# Mutating a minibinder against a Bradyrhizobium pentapeptide repeat protein

The surface covered by this binder runs across neighbouring strands and loops of a pentapeptide repeat-containing protein from an unclassified Bradyrhizobium. It offers aromatic and aliphatic side chains, exposed backbone at several glycines, and scattered charges. The binder is an 85-residue minibinder that meets it with strands and loops of its own. All structures and outcomes here are computed predictions, with no affinity measurements behind them.

Target sequence: MLIEHETFTRETGPPRGRSWDEAVFRWCNFARLEIEGQTIGGALLGCELRGIDWYWGLFNTTLLAHTTFKSCVFRGTSFTQCEVIACRFEDCRFVLDNLQGPCTFNSCMIVETVFDRCEFVVDNPRRAPVFVESRWYGCTQGGCSGLDGVFEPPRRPAGPSRC

Starting binder sequence: MPVIGEIEIDGEEVEIGIMVSERRVVVKVSVDNEVSEEYLEKAKEVLEKVVESYVEKAAREEGISEDEVIVDKQIITPNKNILLN

Every mutation is in the binder. Each mutant is built from the current lead, the best design so far, and compared with it. The starting design is the first lead.

1. What happens on changing Pro2 to Phe, in the binder's opening loop? The mutation is predicted to be neutral, and Pro2 stays. Both side chains rest against the target's Tyr55 and Trp56, and the larger phenyl ring also reaches Asn98. Elsewhere, binder Met1 and Glu22 lose hydrogen bonds to the target, so gains and losses may cancel.

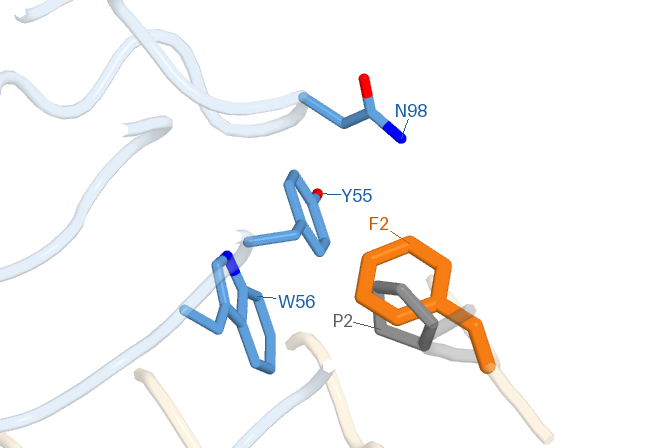
Pro2 to Phe, with the old side chain in gray, the new one in orange, and target residues Tyr55, Trp56 and Asn98 in blue. Only one of the repeated predictions is pictured each time, with dashes for its possible hydrogen bonds; the description keeps to bonds found in a majority of the models.

2. Does changing Ile64 to Val, in a binder loop, make a difference? The mutant scores about level with the current lead and is set aside. Neither residue makes a lasting contact with the target, which probably explains why a slightly smaller side chain matters so little. Binder Ile70 gains a contact with target Arg18, to no evident benefit.

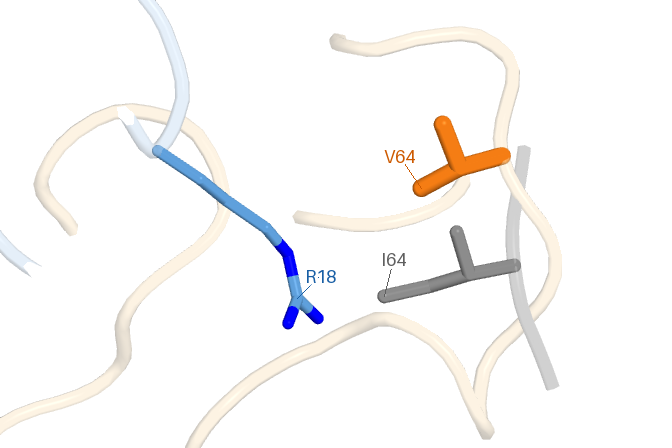
Ile64 to Val, shown with target Arg18.

3. How does the design respond to Val26 to Arg, in its third strand? The modelled interaction is essentially unchanged, so valine remains. Valine lies against target Gly37 and Trp56. Arginine keeps those contacts, extends to Leu58, and hydrogen-bonds to Thr39 and the Trp56 backbone. The cost of confining a long, charged side chain may offset these additions, as may contacts lost by binder Ser21 and Glu22.

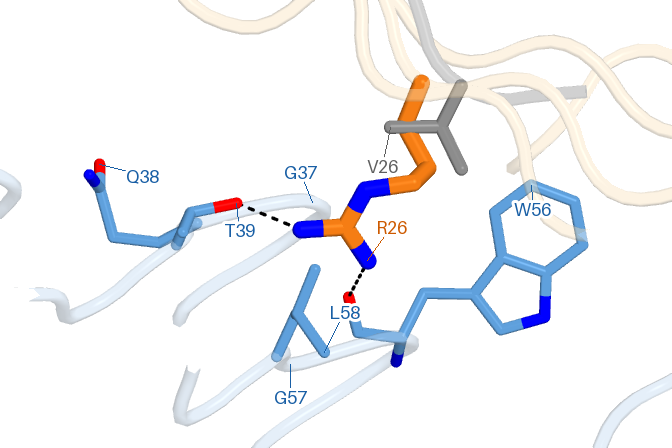
Val26 to Arg, with target Gly37, Thr39, Trp56 and Leu58.

4. What is the effect of Lys28 to Trp, further along that strand? It is predicted to be strongly deleterious and is dropped. Lysine lies along target Trp56, donates a hydrogen bond to the Gly76 backbone and forms a salt bridge with Asp97. With tryptophan, the binder cannot be placed reliably on the target. A bulky, uncharged ring presumably cannot replace a flexible chain with a positive tip.

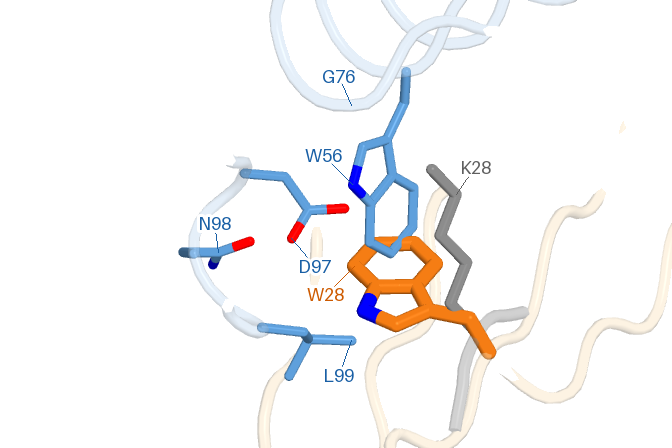
Lys28 to Trp, with the mutant laid onto the earlier design's pose beside target Trp56, Gly76 and Asp97.

5. And what of Lys28 to Leu? This mutant is a far poorer predicted binder, again with no dependable binding arrangement, and Lys28 is retained. Leucine offers hydrocarbon without the bulk of tryptophan, but it cannot bond to target Gly76 or Asp97. Together, these replacements suggest that the site needs lysine's charged amino group as well as its nonpolar stem.

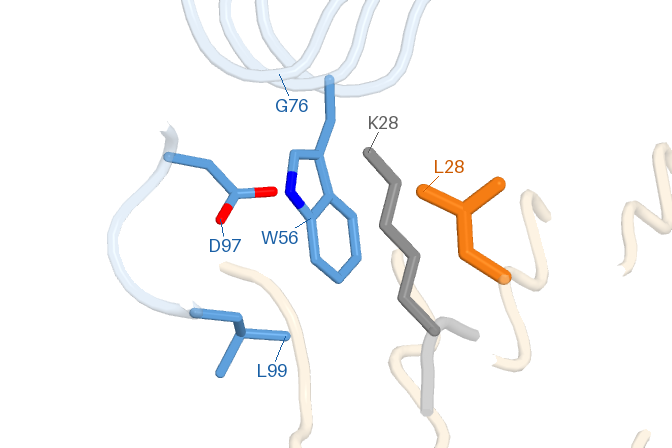
Lys28 to Leu, near target Trp56, Gly76, Asp97 and Leu99.

6. How does Met19 to Asn, in the second strand, fare? It scores below the current lead and is discarded. Methionine fits against target Glu36, Tyr55 and Trp56, and its flexible, sulfur-containing chain is a natural partner for aromatic rings. The mutant's placement is uncertain, so its contacts cannot be read, but asparagine is probably too short and polar for this patch.

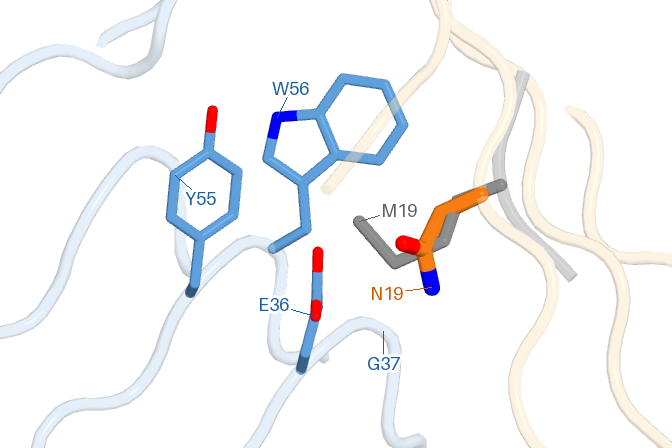
Met19 to Asn, with target Glu36, Gly37, Tyr55 and Trp56.

7. What follows from Gln74 to Arg, in the fourth strand? The mutant is predicted to bind much more tightly and becomes the current lead. Glutamine has no persistent partner, whereas arginine hydrogen-bonds to the backbone of target Gly37 and Trp56 and leans on Leu58. Its length and hydrogen-bond donors seem well suited to this exposed backbone. The whole binder also shifts, bringing its Met1 and Pro2 against target Asn98 and giving up hydrogen bonds to target Glu36, so the gain may not be purely local.

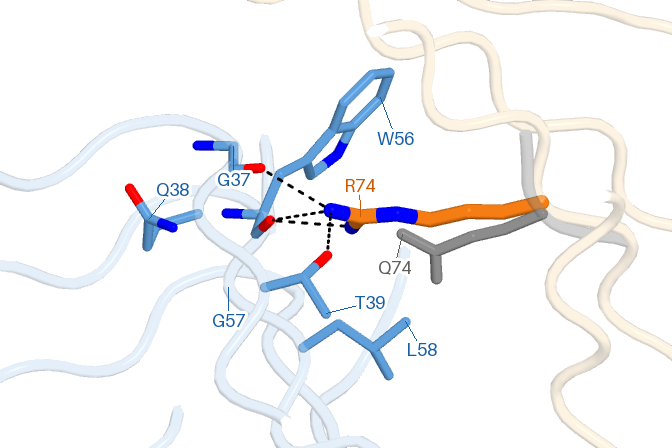
Gln74 to Arg, with the old binder laid onto the new pose beside target Gly37, Trp56 and Leu58.

8. What does the charge reversal Arg24 to Glu do in the third strand? The modelled interaction gets weaker, and Arg24 stays. Arginine forms a salt bridge with target Asp21 and touches Gln38. Glutamate hydrogen-bonds to target Gln38 and Thr39 instead, while binder Asp72 and Arg74 lose their bonds to target Thr39 and Gly37, respectively. The new bonds apparently do not repay the lost charge pairing and the disturbed neighbours.

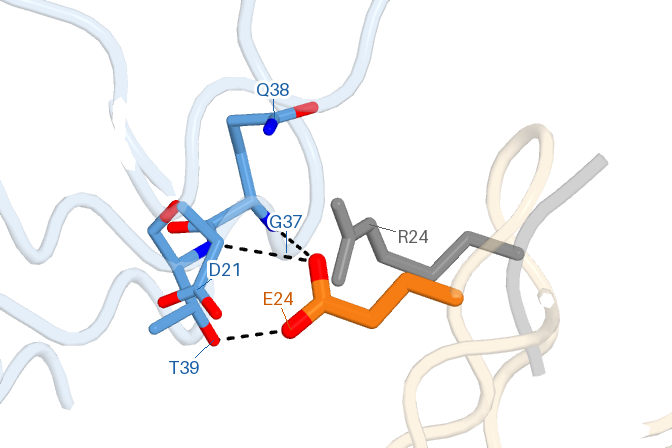
Arg24 to Glu, with target Asp21, Gly37, Gln38 and Thr39.

9. What if Pro2 to Asp is combined with Arg24 to Asn? The pair is predicted to be deleterious, and neither is kept. Asp2 hydrogen-bonds to target Tyr55 but gives up proline's contacts with Trp56 and Asn98. Asn24 bonds to target Gln38 but cannot form the salt bridge with Asp21. Losing that bridge is a plausible cause, shared with the previous mutant, although either mutation could be responsible.

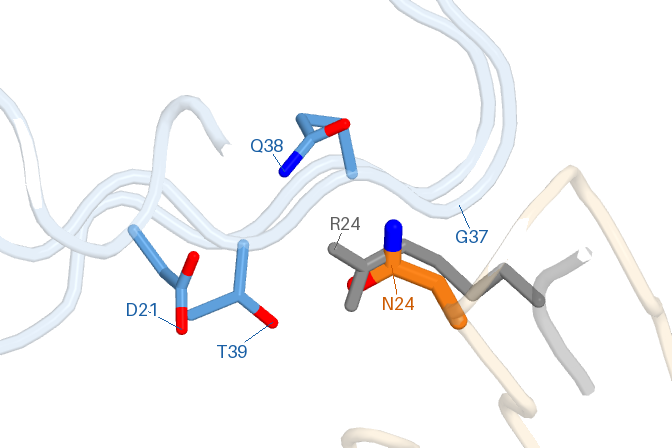
Arg24 to Asn, with target Asp21, Gly37, Gln38 and Thr39.

10. How do Val26 to Ala and Arg74 to Val perform together? This mutant scores far below the current lead and goes no further. Ala26 still touches target Trp56 but no longer reaches Gly37, and Val74 retains none of arginine's contacts. Given the earlier gain from Arg74, its removal probably matters, but the share due to alanine cannot be separated.

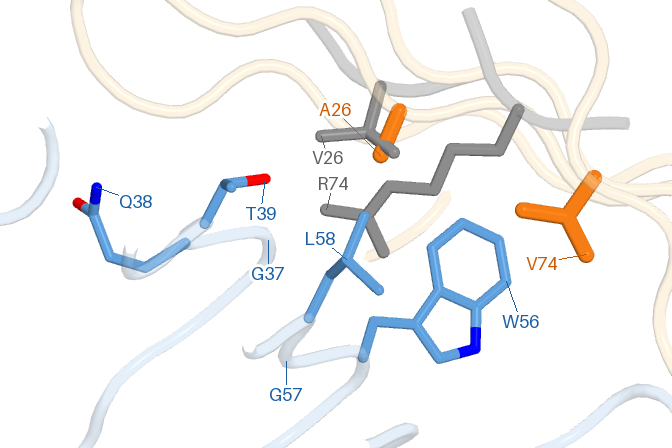
Arg74 to Val and Val26 to Ala, near target Gly37, Trp56 and Leu58.

11. What comes of pairing Val26 to Leu with the loop mutation Asp32 to Glu? Predicted binding is much weaker, so both are left behind. Leu26 meets target Gly37 and Trp56 as valine does, but binder Arg74 loses its hydrogen bond to Gly37. Glu32 only grazes target Arg126, with which aspartate forms a salt bridge. Each mutation preserves chemical character while adding length, and either might upset a close fit.

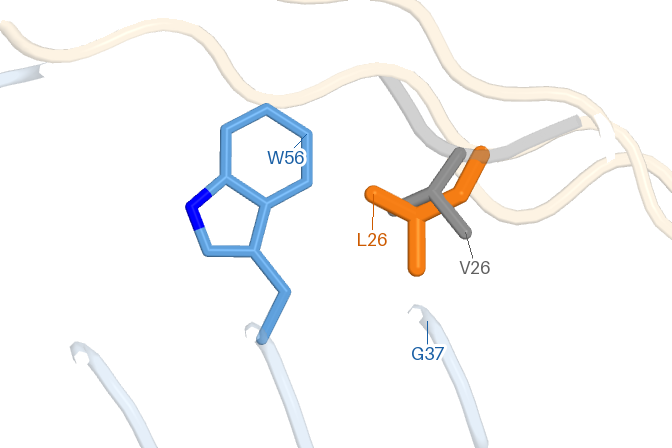
Val26 to Leu, beside target Gly37 and Trp56.

12. Does Asp67 to Glu, in another binder loop, alter the picture? It is predicted to be neutral, and the current lead stands. Neither acid engages the target in a sustained way, so a little extra length with the same charge probably has nothing to act on.

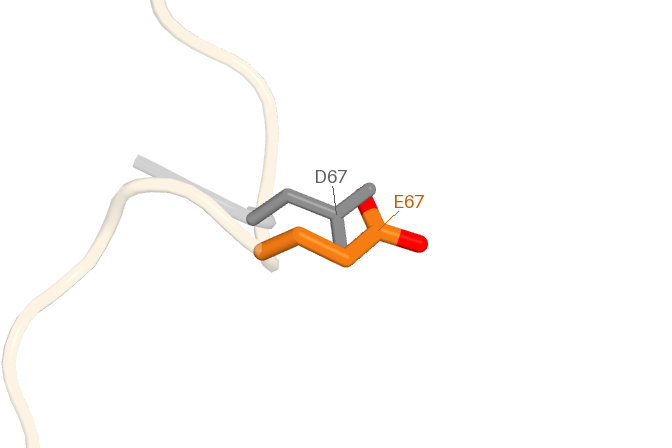
Asp67 to Glu, with no target residue close enough to be drawn.

13. Where do Ser30 to Leu and Ile76 to Asn, in the third and fourth strands, take the design? The result is a better predicted binder, and both mutations enter the current lead. Ser30 contacts only target Arg126. Leucine keeps that contact, hydrogen-bonds to Arg126 through its own backbone and reaches target Leu99. Binder position 76 has no regular partner before or after. The added nonpolar contact is a plausible explanation, though this pair alone cannot assign the credit.

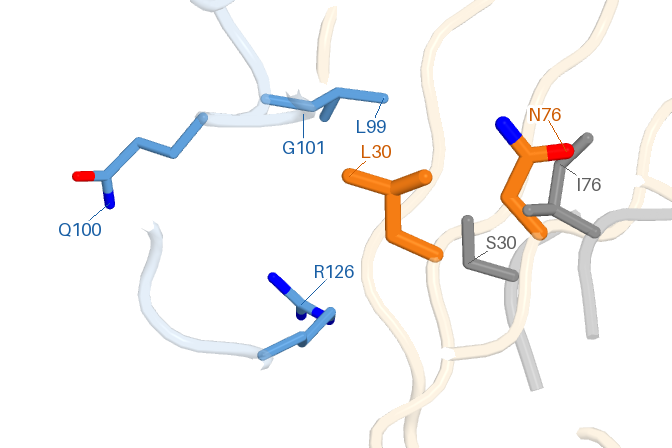
Ser30 to Leu and Ile76 to Asn, with target Leu99, Gln100, Gly101 and Arg126.

14. What is the consequence of Asn81 to Val, in the fifth strand? The modelled interaction gets stronger, making this mutant the current lead. Asparagine hydrogen-bonds to target Ser78, Thr80 and Thr104. Valine trades those bonds for contact with target Leu58, and binder Asn79 settles against target Val132. Polar groups must shed water to bond with each other, so covering nonpolar surface may be the better bargain here.

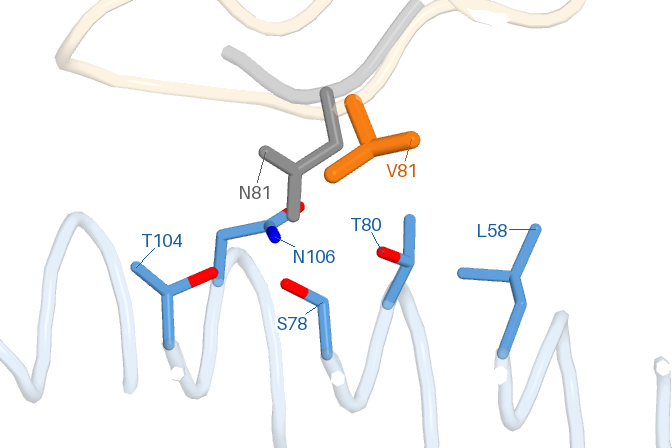
Asn81 to Val, with target Leu58, Ser78, Thr80 and Thr104.

15. How do the adjacent mutations Asn79 to Asp and Lys80 to Tyr turn out? The mutant is predicted to bind more weakly and is not adopted. Binder residue 79 still rests on target Val132, and binder residue 80 still only brushes target Asn106, so the contacts do not explain the decline. Both mutations make the binder more negative, which might contribute.

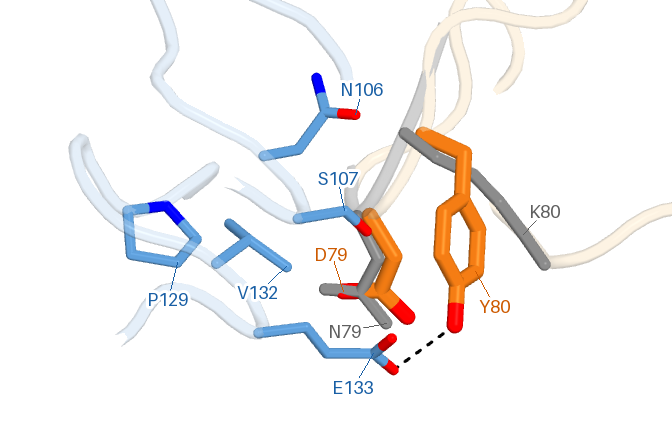
Asn79 to Asp and Lys80 to Tyr, near target Asn106, Val132 and Glu133.

16. What about Val31 to Glu in the third strand, with Ile70 to Tyr in the fourth? The combination scores below the current lead and is dropped. Position 31 loses a marginal contact with target Arg126, while Tyr70 gains a contact with target Arg18. These changes hardly account for the result. Replacing nonpolar strand residues could instead unsettle the binder's own fold.

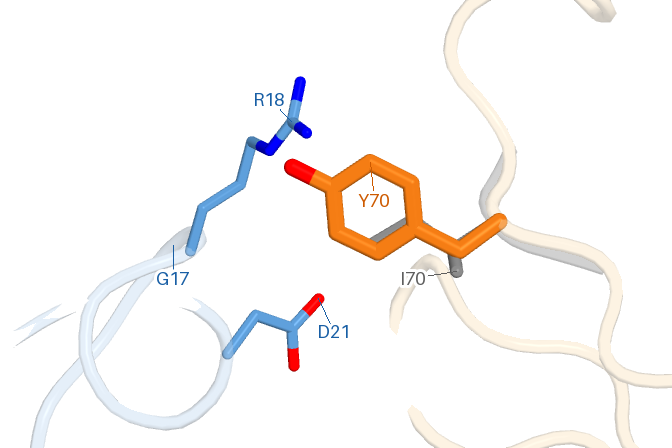
Ile70 to Tyr, with target Gly17, Arg18 and Asp21.

17. How does Val26 to Leu behave on its own? It is predicted to be strongly deleterious, and valine stays. Leucine still touches target Gly37 and Trp56, but binder Arg24 loses contact with Gly37 and binder Met1 with target Asn98. Binder Arg74 gains a hydrogen bond to target Thr39. Size alone is an unlikely cause, since arginine at position 26 is tolerated in the starting design. Leucine's branched shape may fit poorly, particularly with Arg74 now using the same patch.

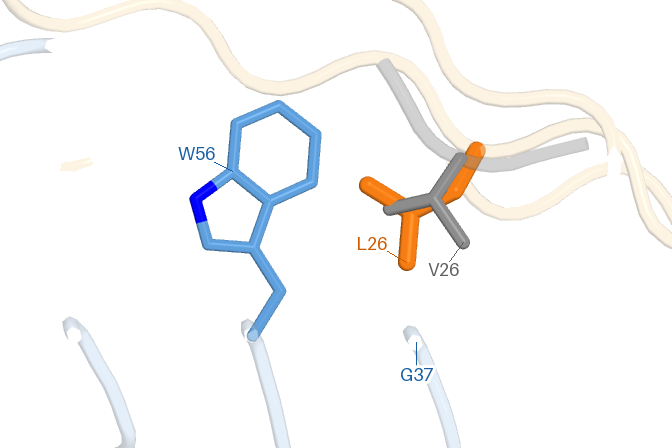
Val26 to Leu, shown with target Gly37 and Trp56.

18. What happens with Leu30 to Ser, which restores the starting residue? The mutant is a poorer predicted binder, so Leu30 remains. Serine touches target Arg126 and makes a backbone hydrogen bond to it, but loses the contact with Leu99. Because binder Asn76 is unchanged, this comparison isolates a benefit from Leu30, most likely through its nonpolar contact with target Leu99.

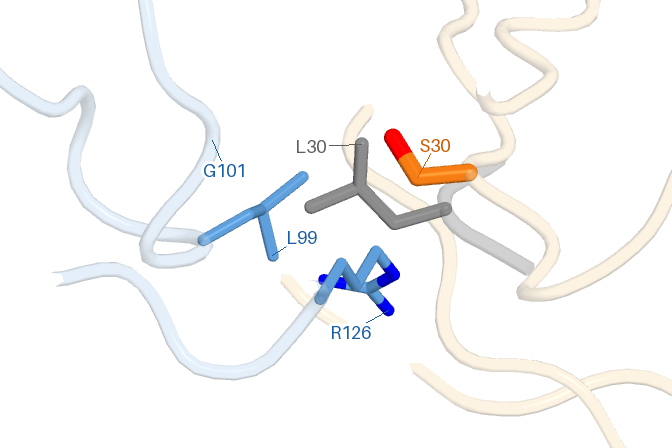
Leu30 to Ser, with target Leu99, Gly101 and Arg126.

The best design overall is mutant 14, which carries Ser30 to Leu, Gln74 to Arg, Ile76 to Asn and Asn81 to Val. It scores far above the starting design, and its interface is predicted with confidence.

Final binder sequence: MPVIGEIEIDGEEVEIGIMVSERRVVVKVLVDNEVSEEYLEKAKEVLEKVVESYVEKAAREEGISEDEVIVDKRINTPNKVILLN

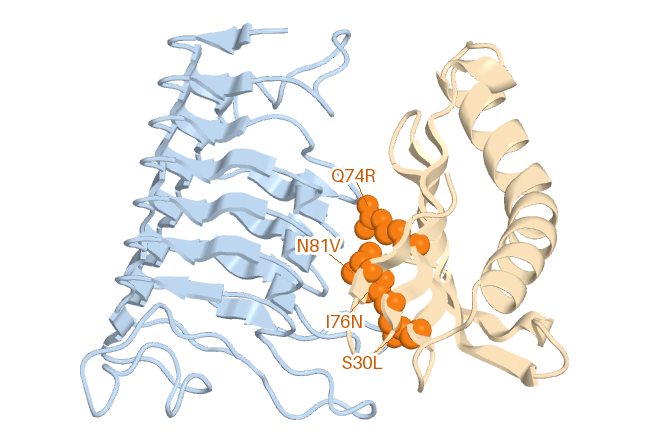
The whole final complex, with the target in pale blue, the binder in pale orange, and side chains that differ from the start as orange spheres.

For this target, the predictions favor a binder that surrounds the target's Trp56 and the backbone nearby. On the binder, that means a flexible nonpolar methionine at 19, a compact valine at 26, a lysine at 28 that reaches target Gly76 and Asp97, and an arginine at 74 that bonds to the backbone of target Gly37 and Trp56.

Around this centre, they favor nonpolar side chains facing the target's leucines: binder Leu30 against Leu99 and binder Val81 against Leu58. A positive charge at binder position 24, opposite target Asp21, is also preferred. The salt bridge from binder Asp32 to target Arg126 persists, though its individual worth is untested, as is that of binder Asn76.

The predictions argue against uncharged replacements for Lys28, a short polar residue at 19, an acid at 24 and leucine at 26. Conservative changes in loops away from the target offer little, and extra hydrogen bonds are no guarantee of stronger predicted binding when they come at the expense of a salt bridge or a nonpolar contact.